The target is a FeoA-like domain-containing protein from Anaerocolumna, of a family associated with ferrous iron transport; the sequence may represent a single domain.

Target sequence: MSLALAGIGETRVIVDFTGKDEIKRHLQDMGFVKGESVKLLSENESGLILLVKGVRVAINKGLASKIMVA

The starting binder was an antibody Fv with heavy and light variable domains: VH: QVQLVQSGAEVKKPGSSVKVSCKASGGNFRFSAWGWVRQAPGQGLEWVGSVLAFFGTTNYARKFQGRVTITADKSSNIAYMELTSLRFEDTAVYYCARGIVYIELDLTIKPDHEVDVWGQGTTVTVSS VL: QSALTQPPSASGSPGQSVTISCTGTYNDILGSNSVSWYQQHAGKVPKLMIFEVNSRESGVPDRFSGSKSGNTASLTVSGLQAEDEADYYCSSKDKRGSHAVFGGGTKLTVL

Predicted starting complex, target first:
Amino acid sequence: MSLALAGIGETRVIVDFTGKDEIKRHLQDMGFVKGESVKLLSENESGLILLVKGVRVAINKGLASKIMVA
Amino acid sequence: QVQLVQSGAEVKKPGSSVKVSCKASGGNFRFSAWGWVRQAPGQGLEWVGSVLAFFGTTNYARKFQGRVTITADKSSNIAYMELTSLRFEDTAVYYCARGIVYIELDLTIKPDHEVDVWGQGTTVTVSS
Amino acid sequence: QSALTQPPSASGSPGQSVTISCTGTYNDILGSNSVSWYQQHAGKVPKLMIFEVNSRESGVPDRFSGSKSGNTASLTVSGLQAEDEADYYCSSKDKRGSHAVFGGGTKLTVL
Repeated sequence: MSLALAGIGETRVIVDFTGKDEIKRHLQDMGFVKGESVKLLSENESGLILLVKGVRVAINKGLASKIMVA
Repeated sequence: QVQLVQSGAEVKKPGSSVKVSCKASGGNFRFSAWGWVRQAPGQGLEWVGSVLAFFGTTNYARKFQGRVTITADKSSNIAYMELTSLRFEDTAVYYCARGIVYIELDLTIKPDHEVDVWGQGTTVTVSS
Repeated sequence: QSALTQPPSASGSPGQSVTISCTGTYNDILGSNSVSWYQQHAGKVPKLMIFEVNSRESGVPDRFSGSKSGNTASLTVSGLQAEDEADYYCSSKDKRGSHAVFGGGTKLTVL
């Protein structure tokens, strides 16, 4: 499912990416890689706040929709 | 666990400069905003400024524009704050702080300025 | 002065609830911006308690809660305990400068 649809407090595992290879490459460089756990900490109109590798990152919802999780 | 360890206390004369360091261990240094917050004796928290470690982009509070330089060394995971032309009212504890970043749809990275980790603080005393 | 206004002090007895307000000094500073709350015990470093208006930081008891209505944010401490005695700061983004601003702080005393 898309990361943009995850519930607050849920921990998911990244399984794939959609969209252009450039977007995928940039997300992977920032630590969004297959097998990585992502926890949704908060959500607002502009984006999601995530915990990835012990770092908090806010991400645009449209961009989050490119990250597939299980 | 992220830890922020700052350089030791400094005693400075008016008109001089101070450079405080903040070593980050654990976590991902390059994908964070590194901020500085000060607290004068008996006073509240006051934002000084920040740097985006990945791009070197800075954002300074207006009252510090022209006197502060904030940098990040990605190779050593050390953030620095330098404050020049010191005045008596610059006497404070200076905290380094890890802030979160916001990734835009176009992959632009911006600071979000919420602080989740604080250093232990560095006391800077300006006296003659 | 700060773009965020807090009462300088607040107090309550053990077991009661206390609410600390944080109001933007110009209109709608908090209407479109997120708010965080920090706790600072005397002589200690600040600690993040609440982020994104109402999300509790890991390890923060659920008796701490946050809310926002219009240009005012609130931190509520229910079931007040002696250890809650501390200074509390709200923080948000200054729209004009795109940098963090802090409220002036509220000293919470537990009677």

The site combined a strand running from Val55 to Asn60 with helical residues, including Ile23, His26, Met30 and Leu63, and a neighbouring patch around Ser42, Asn44 and Ile49. The binder's CDR-H3 paired with the strand through backbone hydrogen bonds, while the light chain met the neighbouring patch.

Binder residues are labelled heavy or light, and all others belong to the target. Numbering is sequential along each chain and follows no antibody scheme. Every structure and outcome here was computed, and none was measured. Each step was made from, and compared with, the best design so far, called the incumbent.

## Step 1: heavy R98E/I103F

In CDR-H3, heavy Arg98 hydrogen-bonded to the backbone of Gly54. Heavy Ile103 packed against Met30, Val57, Ile59 and Leu63, and its backbone paired with Ala58 and Asn60. Here R98E/I103F lowered predicted binding sharply. The variant could not be placed reliably on the target. Glutamate cannot donate arginine's hydrogen bond, and phenylalanine may have crowded the hydrophobic patch; either could have been responsible.

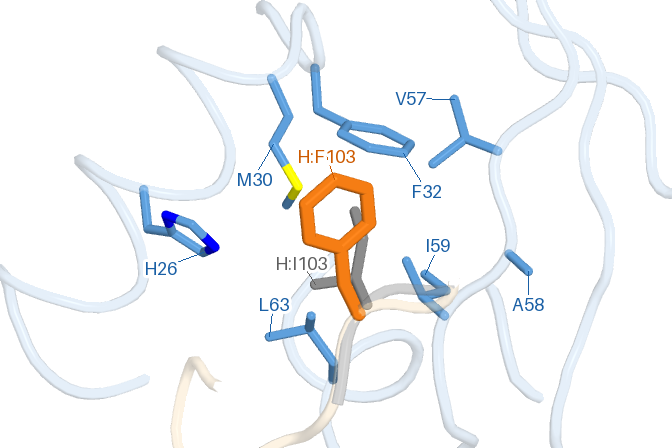
Heavy I103F near target Met30, Val57, Ile59 and Leu63, with the old side chain gray, the new one orange and target residues blue. Each close-up shows one of several predicted models, with close polar atoms joined by dashes; the text counts only contacts that most of the models share.

## Step 2: heavy Y102K, light F51Y

Heavy Tyr102 lay along Ala58, Ile59 and Asn60 and hydrogen-bonded to the Ser46 backbone. Light Phe51, in the framework, touched Leu41. With these mutations, predicted binding came out weaker than for the incumbent. The binding geometry was uncertain, but losing a flat ring on the strand or adding a hydroxyl beside a leucine could each have been costly.

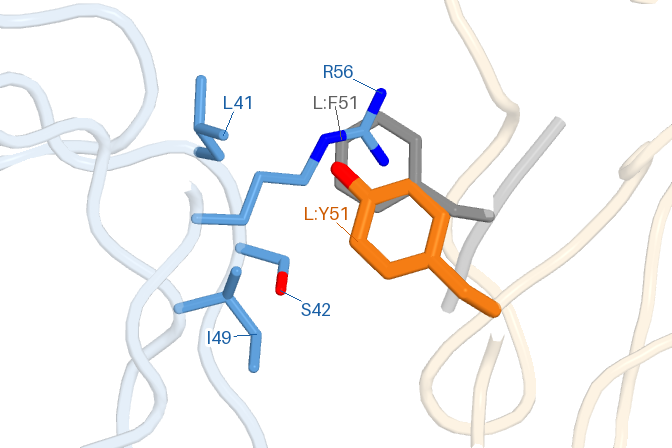
Light F51Y with target Leu41, Ser42, Ile49 and Arg56.

## Step 3: heavy Y102V/L107P

Heavy Tyr102 covered the strand, while heavy Leu107, further along CDR-H3, rested on Ile23, His26 and Leu63. The prediction for Y102V/L107P was a large drop in affinity. No dependable model of the complex emerged. Valine offers much less surface than tyrosine, and proline may have forced the loop into an unsuitable shape.

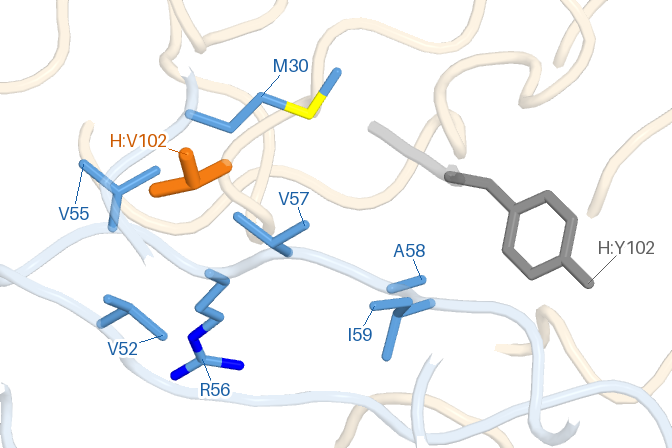
Heavy Y102V, laid onto the earlier design's pose, with target Arg56, Val57, Ala58 and Ile59.

## Step 4: heavy E104Y/L105G

Heavy Glu104 only grazed Asn60 and Leu63, whereas heavy Leu105 sat firmly against Asn60, Gly62 and Leu63. In the E104Y/L105G variant, the modelled interaction was greatly weakened. Its position on the target was unresolved. Removing the leucine side chain plausibly uncovered this helix, although the new tyrosine could also have interfered.

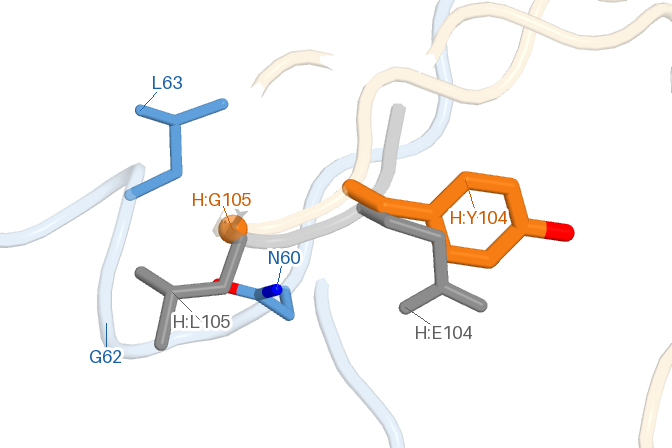
Heavy L105G and E104Y with target Asn60, Gly62 and Leu63.

## Step 5: heavy I103L, light S55G

Heavy Ile103 occupied the hydrophobic patch between strand and helices, and light Ser55, in CDR-L2, brushed Leu41 and Ser42. Here the pair lowered predicted binding. Again there was no trustworthy pose. Leucine matches isoleucine in size but lacks the beta branch that favors strand geometry, so shape may have mattered. Glycine could also have loosened CDR-L2.

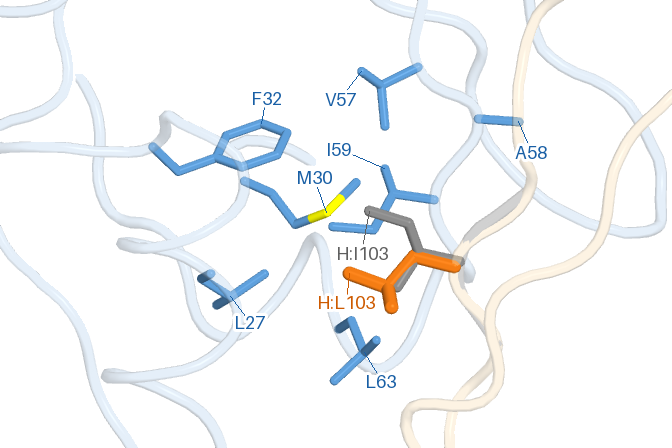
Heavy I103L among target Leu27, Met30, Val57, Ile59 and Leu63.

## Step 6: heavy L107G, light L30G

Heavy Leu107 contacted Ile23, His26 and Leu63, while light Leu30, in CDR-L1, had no lasting contact with the target. With both glycines, predicted binding came out stronger, and this variant became the incumbent.

Heavy Gly107 only skimmed Ile23 and His26, and light Gly30 stayed out of contact. Elsewhere, heavy Ile103 gained packing against Leu27, and heavy Phe54 against Asp29. A smaller, more flexible residue may have let CDR-H3 settle better, which would also fit the result with rigid proline in step 3. An indirect contribution from the light mutation remained possible.

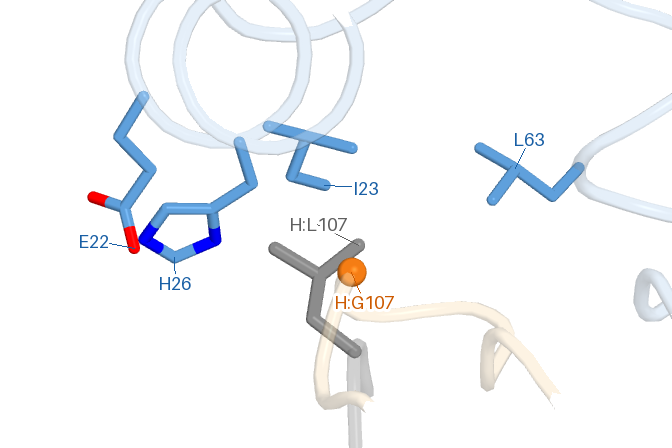
Heavy L107G beside target Glu22, Ile23, His26 and Leu63.

## Step 7: heavy R98D/L105I

In the new incumbent, heavy Arg98 lay at the fringe of Gly54 and Val55, and heavy Leu105 still covered Asn60, Gly62 and Leu63. Predicted affinity fell steeply for R98D/L105I. The complex could not be modelled with confidence. As in step 1, an acid had replaced the arginine, perhaps disturbing the base of CDR-H3. Isoleucine's branching could also have fitted the helix poorly.

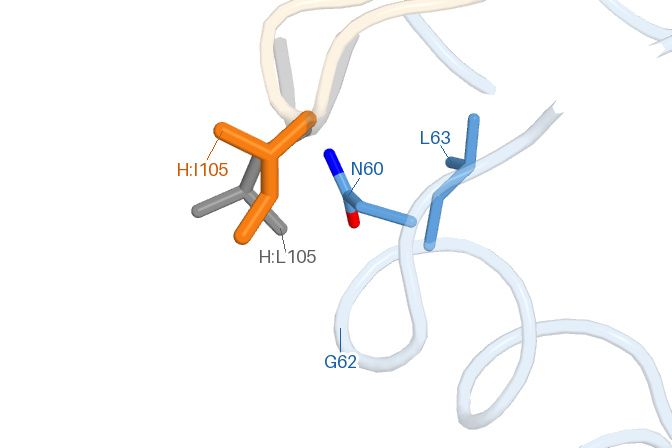
Heavy L105I with target Asn60, Gly62 and Leu63.

## Step 8: heavy S32M, light E57W

Heavy Ser32, in CDR-H1, made slight contact with Val55, and light Glu57, in CDR-L2, formed a salt bridge with Arg56. In this variant, the predicted interaction was weakened. The methionine packed against Val55 and the tryptophan against Arg56, but the salt bridge was gone. Heavy Asn28, Phe54 and Asp116 also lost packing on Lys53, Asp29 and Arg56, respectively. The added bulk apparently did not repay those losses.

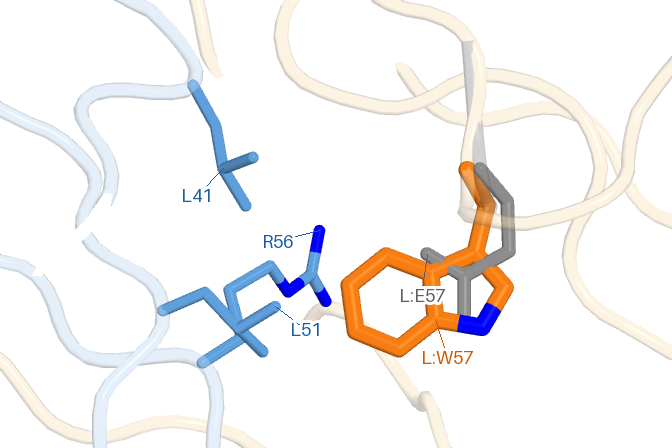
Light E57W with target Leu41, Leu51 and Arg56, the old binder laid onto the new pose.

## Step 9: heavy F31S/F54I

Heavy Phe31, in CDR-H1, lay against Asp29 and Met30, and heavy Phe54, in CDR-H2, against Asp29. Here F31S/F54I raised predicted binding, and both mutations were carried forward into a new incumbent.

Heavy Ser31 hydrogen-bonded to the Met30 backbone and packed against Val55, while heavy Ile54 made only glancing contact with Asp29 and Met30. Heavy Ile100 gained Val57, although heavy Asn28 lost its hydrogen bond and packing with Lys53. Helix ends often expose backbone carbonyls, so a small hydroxyl may have suited this spot better than a ring. The two contributions could not be separated.

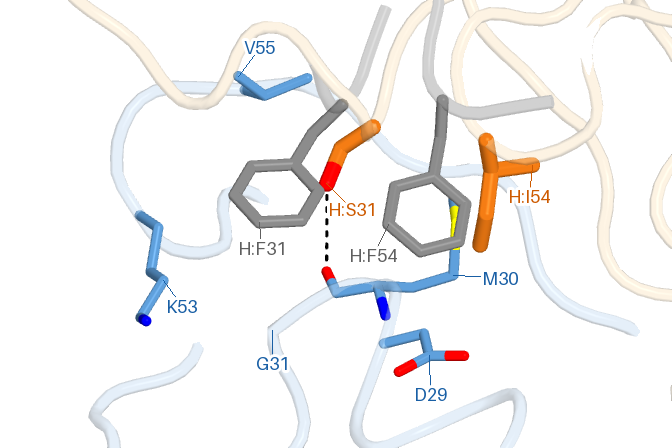
Heavy F31S and F54I near target Asp29, Met30, Gly31, Lys53 and Val55.

## Step 10: heavy D106Y/D112Y

These CDR-H3 aspartates were peripheral, heavy Asp106 just reaching Ile23 and heavy Asp112 just reaching Ala58. With D106Y/D112Y, computed binding came out weaker than for the incumbent. Heavy Tyr106 remained marginal, and heavy Tyr112 packed against Ile49 and Ala58. However, light Phe51 lost its packing on Ile49, heavy Ile100 on Val57 and heavy Leu105 on Leu63. The new ring may have displaced existing contacts.

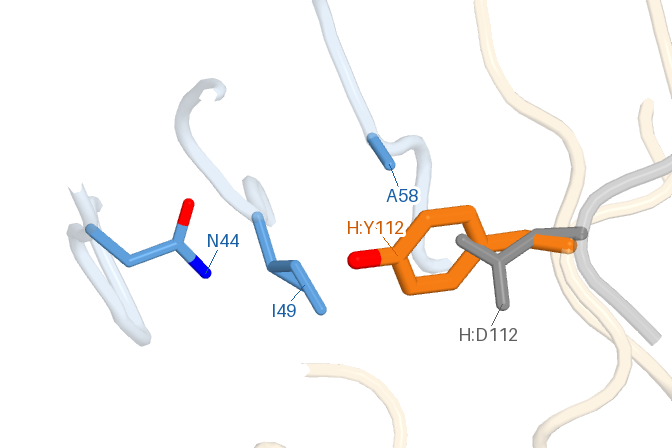
Heavy D112Y with target Asn44, Ile49 and Ala58.

## Step 11: heavy I54N/E114F

Heavy Ile54 lightly touched Asp29 and Met30, and heavy Glu114, in CDR-H3, lightly touched Ile49. The prediction for I54N/E114F was a drop in affinity. Heavy Asn54 only brushed Asp29. Heavy Phe114 packed against Ile49, while light Phe51 lost that contact, heavy Ile100 lost Val57 and heavy Asp116 lost packing on Arg56. As in step 10, an extra ring seemed to compete for occupied surface.

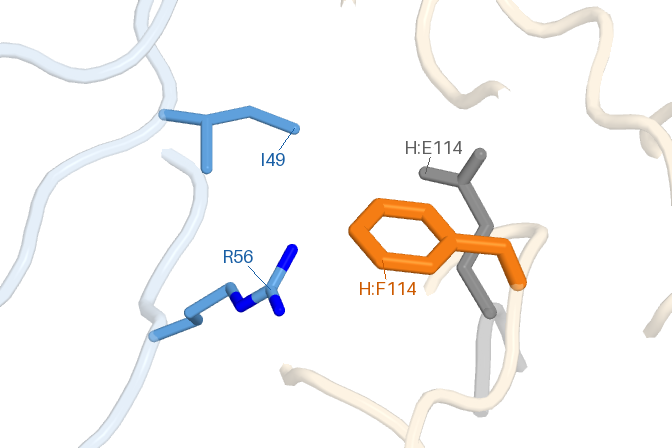
Heavy E114F with target Ile49 and Arg56.

## Step 12: heavy S31T/Y102F

Heavy Ser31 bonded to the Met30 backbone and touched Val55, and heavy Tyr102 lay along Ala58, Ile59 and Asn60. In the S31T/Y102F variant, the modelled interaction was weakened. Heavy Phe102 kept the tyrosine's packing, but heavy Thr31 merely rested on Met30, with no hydrogen bond, and heavy Asn28 took up Val55. Threonine's extra methyl may have misaligned its hydroxyl, though a cost from removing the tyrosine hydroxyl could not be excluded.

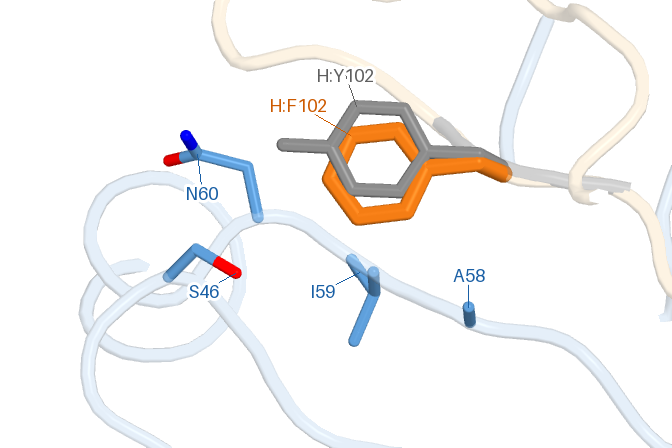
Heavy Y102F with target Ser46, Ala58, Ile59 and Asn60.

## Step 13: heavy N28S/I100V

Heavy Asn28, in CDR-H1, hovered near Asp29, Met30, Gly31, Lys53 and Val55, while heavy Ile100 packed against Arg56 and Val57. Here N28S/I100V kept predicted binding about steady, and the incumbent stayed. Heavy Ser28 remained marginal, and heavy Val100 kept both contacts and added Ala58. Valine probably served because it preserved the hydrophobic, beta-branched character of isoleucine.

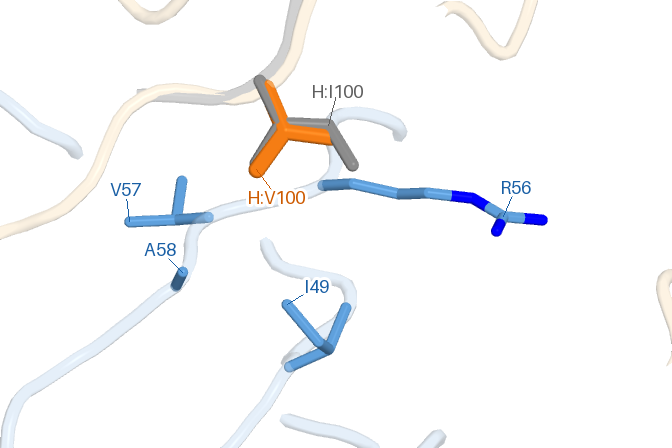
Heavy I100V with target Ile49, Arg56, Val57 and Ala58.

## Step 14: heavy W34Y/L105Y

Heavy Trp34, in CDR-H1, had no persistent target contact, and heavy Leu105 covered Asn60, Gly62 and Leu63. With W34Y/L105Y, predicted binding came out about equal to that of the incumbent, which was retained. Heavy Tyr34 likewise stayed clear. Heavy Tyr105 kept the leucine's contacts and also packed against and hydrogen-bonded to Lys66, while heavy Asn28 gained a backbone hydrogen bond with Lys53. The helix evidently had room for a ring, but the contacts did not explain the absence of a gain.

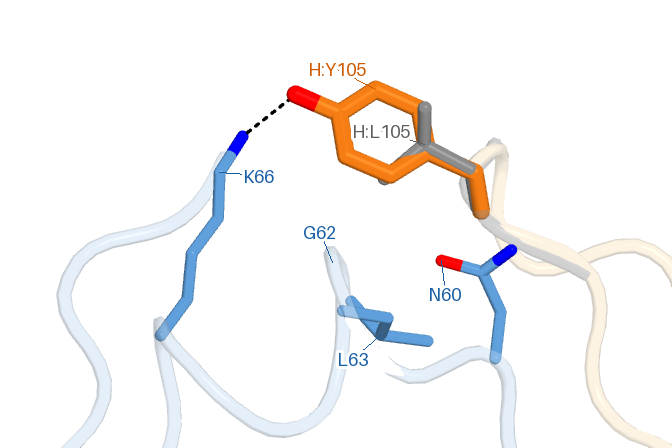
Heavy L105Y with target Asn60, Gly62, Leu63 and Lys66.

## Step 15: heavy S31K/V115I

Heavy Ser31 held the Met30 backbone and touched Val55, whereas heavy Val115, in CDR-H3, made no regular contact. Predicted affinity went down for S31K/V115I. Heavy Ile115 stayed off the target, and heavy Lys31 packed against Met30 without the hydrogen bond. Heavy Val101 gained Val57 and heavy Ile103 gained Phe32, yet these did not compensate. Together with step 12, this suggested that serine's size and hydrogen bond both mattered.

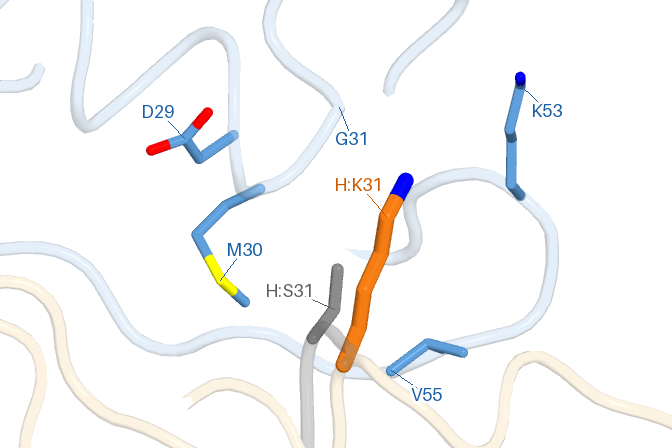
Heavy S31K near target Asp29, Met30, Gly31, Lys53 and Val55.

## Step 16: heavy Y102L, light E57R

Heavy Tyr102 spanned Ala58, Ile59 and Asn60, and light Glu57 paired with Arg56. In this variant, the computed interaction was weakened. Heavy Leu102 no longer reached Asn60, and light Arg57 left the target, plausibly repelled by Arg56. Heavy Glu114 formed a substitute salt bridge, and a little new packing appeared. However, heavy Ser31 lost Val55, heavy Ile100 lost Val57 and light Asn33 lost its hydrogen bond to Ser46, suggesting a wider shift in the interface.

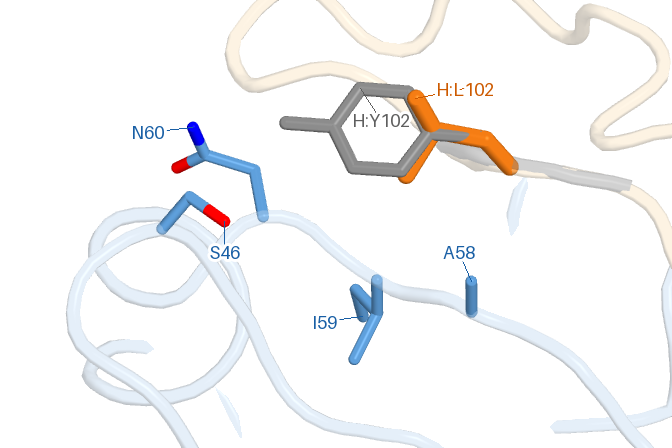
Heavy Y102L with target Ser46, Ala58, Ile59 and Asn60.

## Step 17: heavy N28S/L105P

Heavy Asn28 was only loosely engaged, while heavy Leu105 lay against Asn60, Gly62 and Leu63. Here N28S/L105P lowered predicted binding sharply. Heavy Ser28 stayed marginal, and heavy Pro105 kept only Asn60. Although heavy Val101 gained Val57, heavy Tyr102 lost its packing on Asn60 and heavy Ile103 lost its backbone hydrogen bond to that residue. Since N28S had been tolerated in step 13, proline was the likelier cause, probably by distorting the end of the paired strand.

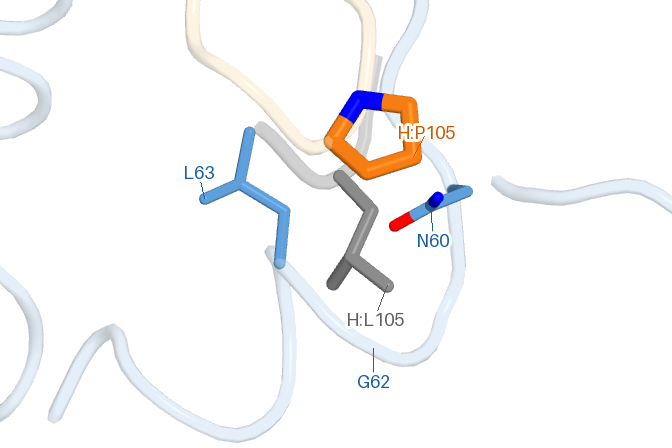
Heavy L105P with target Asn60, Gly62 and Leu63.

## The best design and what the target wants

The best design came from step 9 and carried heavy F31S/F54I/L107G and light L30G. Its predicted binding was far stronger than that of the start, with a confidently modelled interface.

Final sequence: VH: QVQLVQSGAEVKKPGSSVKVSCKASGGNFRSSAWGWVRQAPGQGLEWVGSVLAIFGTTNYARKFQGRVTITADKSSNIAYMELTSLRFEDTAVYYCARGIVYIELDGTIKPDHEVDVWGQGTTVTVSS VL: QSALTQPPSASGSPGQSVTISCTGTYNDIGGSNSVSWYQQHAGKVPKLMIFEVNSRESGVPDRFSGSKSGNTASLTVSGLQAEDEADYYCSSKDKRGSHAVFGGGTKLTVL

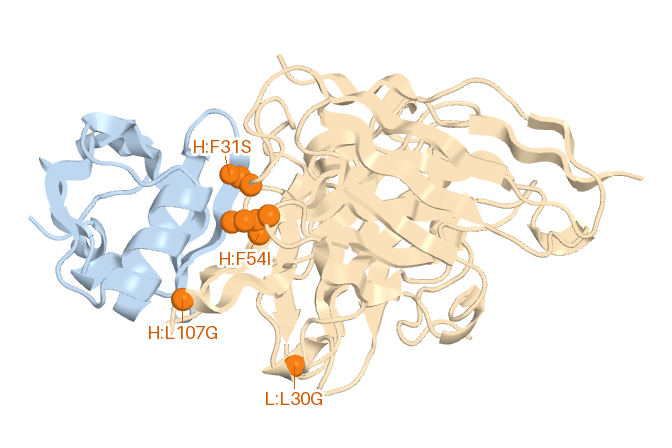
The whole final complex, with the target pale blue, the binder pale orange and the side chains that differ from the start as orange spheres.

Because mutations came in pairs, preferences at single positions remain inferences. The predictions favored a CDR-H3 that paired with the target strand, through backbone hydrogen bonds from heavy Val101 to Ala58 and from heavy Ile103 to Ala58 and Asn60. The side chain of heavy Ile103 anchored it among Leu27, Met30, Val57 and Leu63, and heavy Ile109 added packing on Met30. Around this core, the models preferred isoleucine or valine at heavy 100, tyrosine at heavy 102, and leucine or tyrosine at heavy 105.

Beside the helix from Ile23 to Met30, small residues were favored: heavy Ser31 bonded to the Met30 backbone, and the backbone of heavy Gly107 bonded to His26 in the final model. Arg56 was best met by two acids, heavy Asp116 and light Glu57. Light Phe51 covered Ile49, while light Asn33, Glu52 and Ser55 hydrogen-bonded to Ser46, Asn44 and Ser42, respectively.

The predictions argued against acids at heavy 98, proline at heavy 105 or 107, glycine or isoleucine at heavy 105, residues larger than serine at heavy 31, removing the acid at light 57, and extra rings crowding Ile49.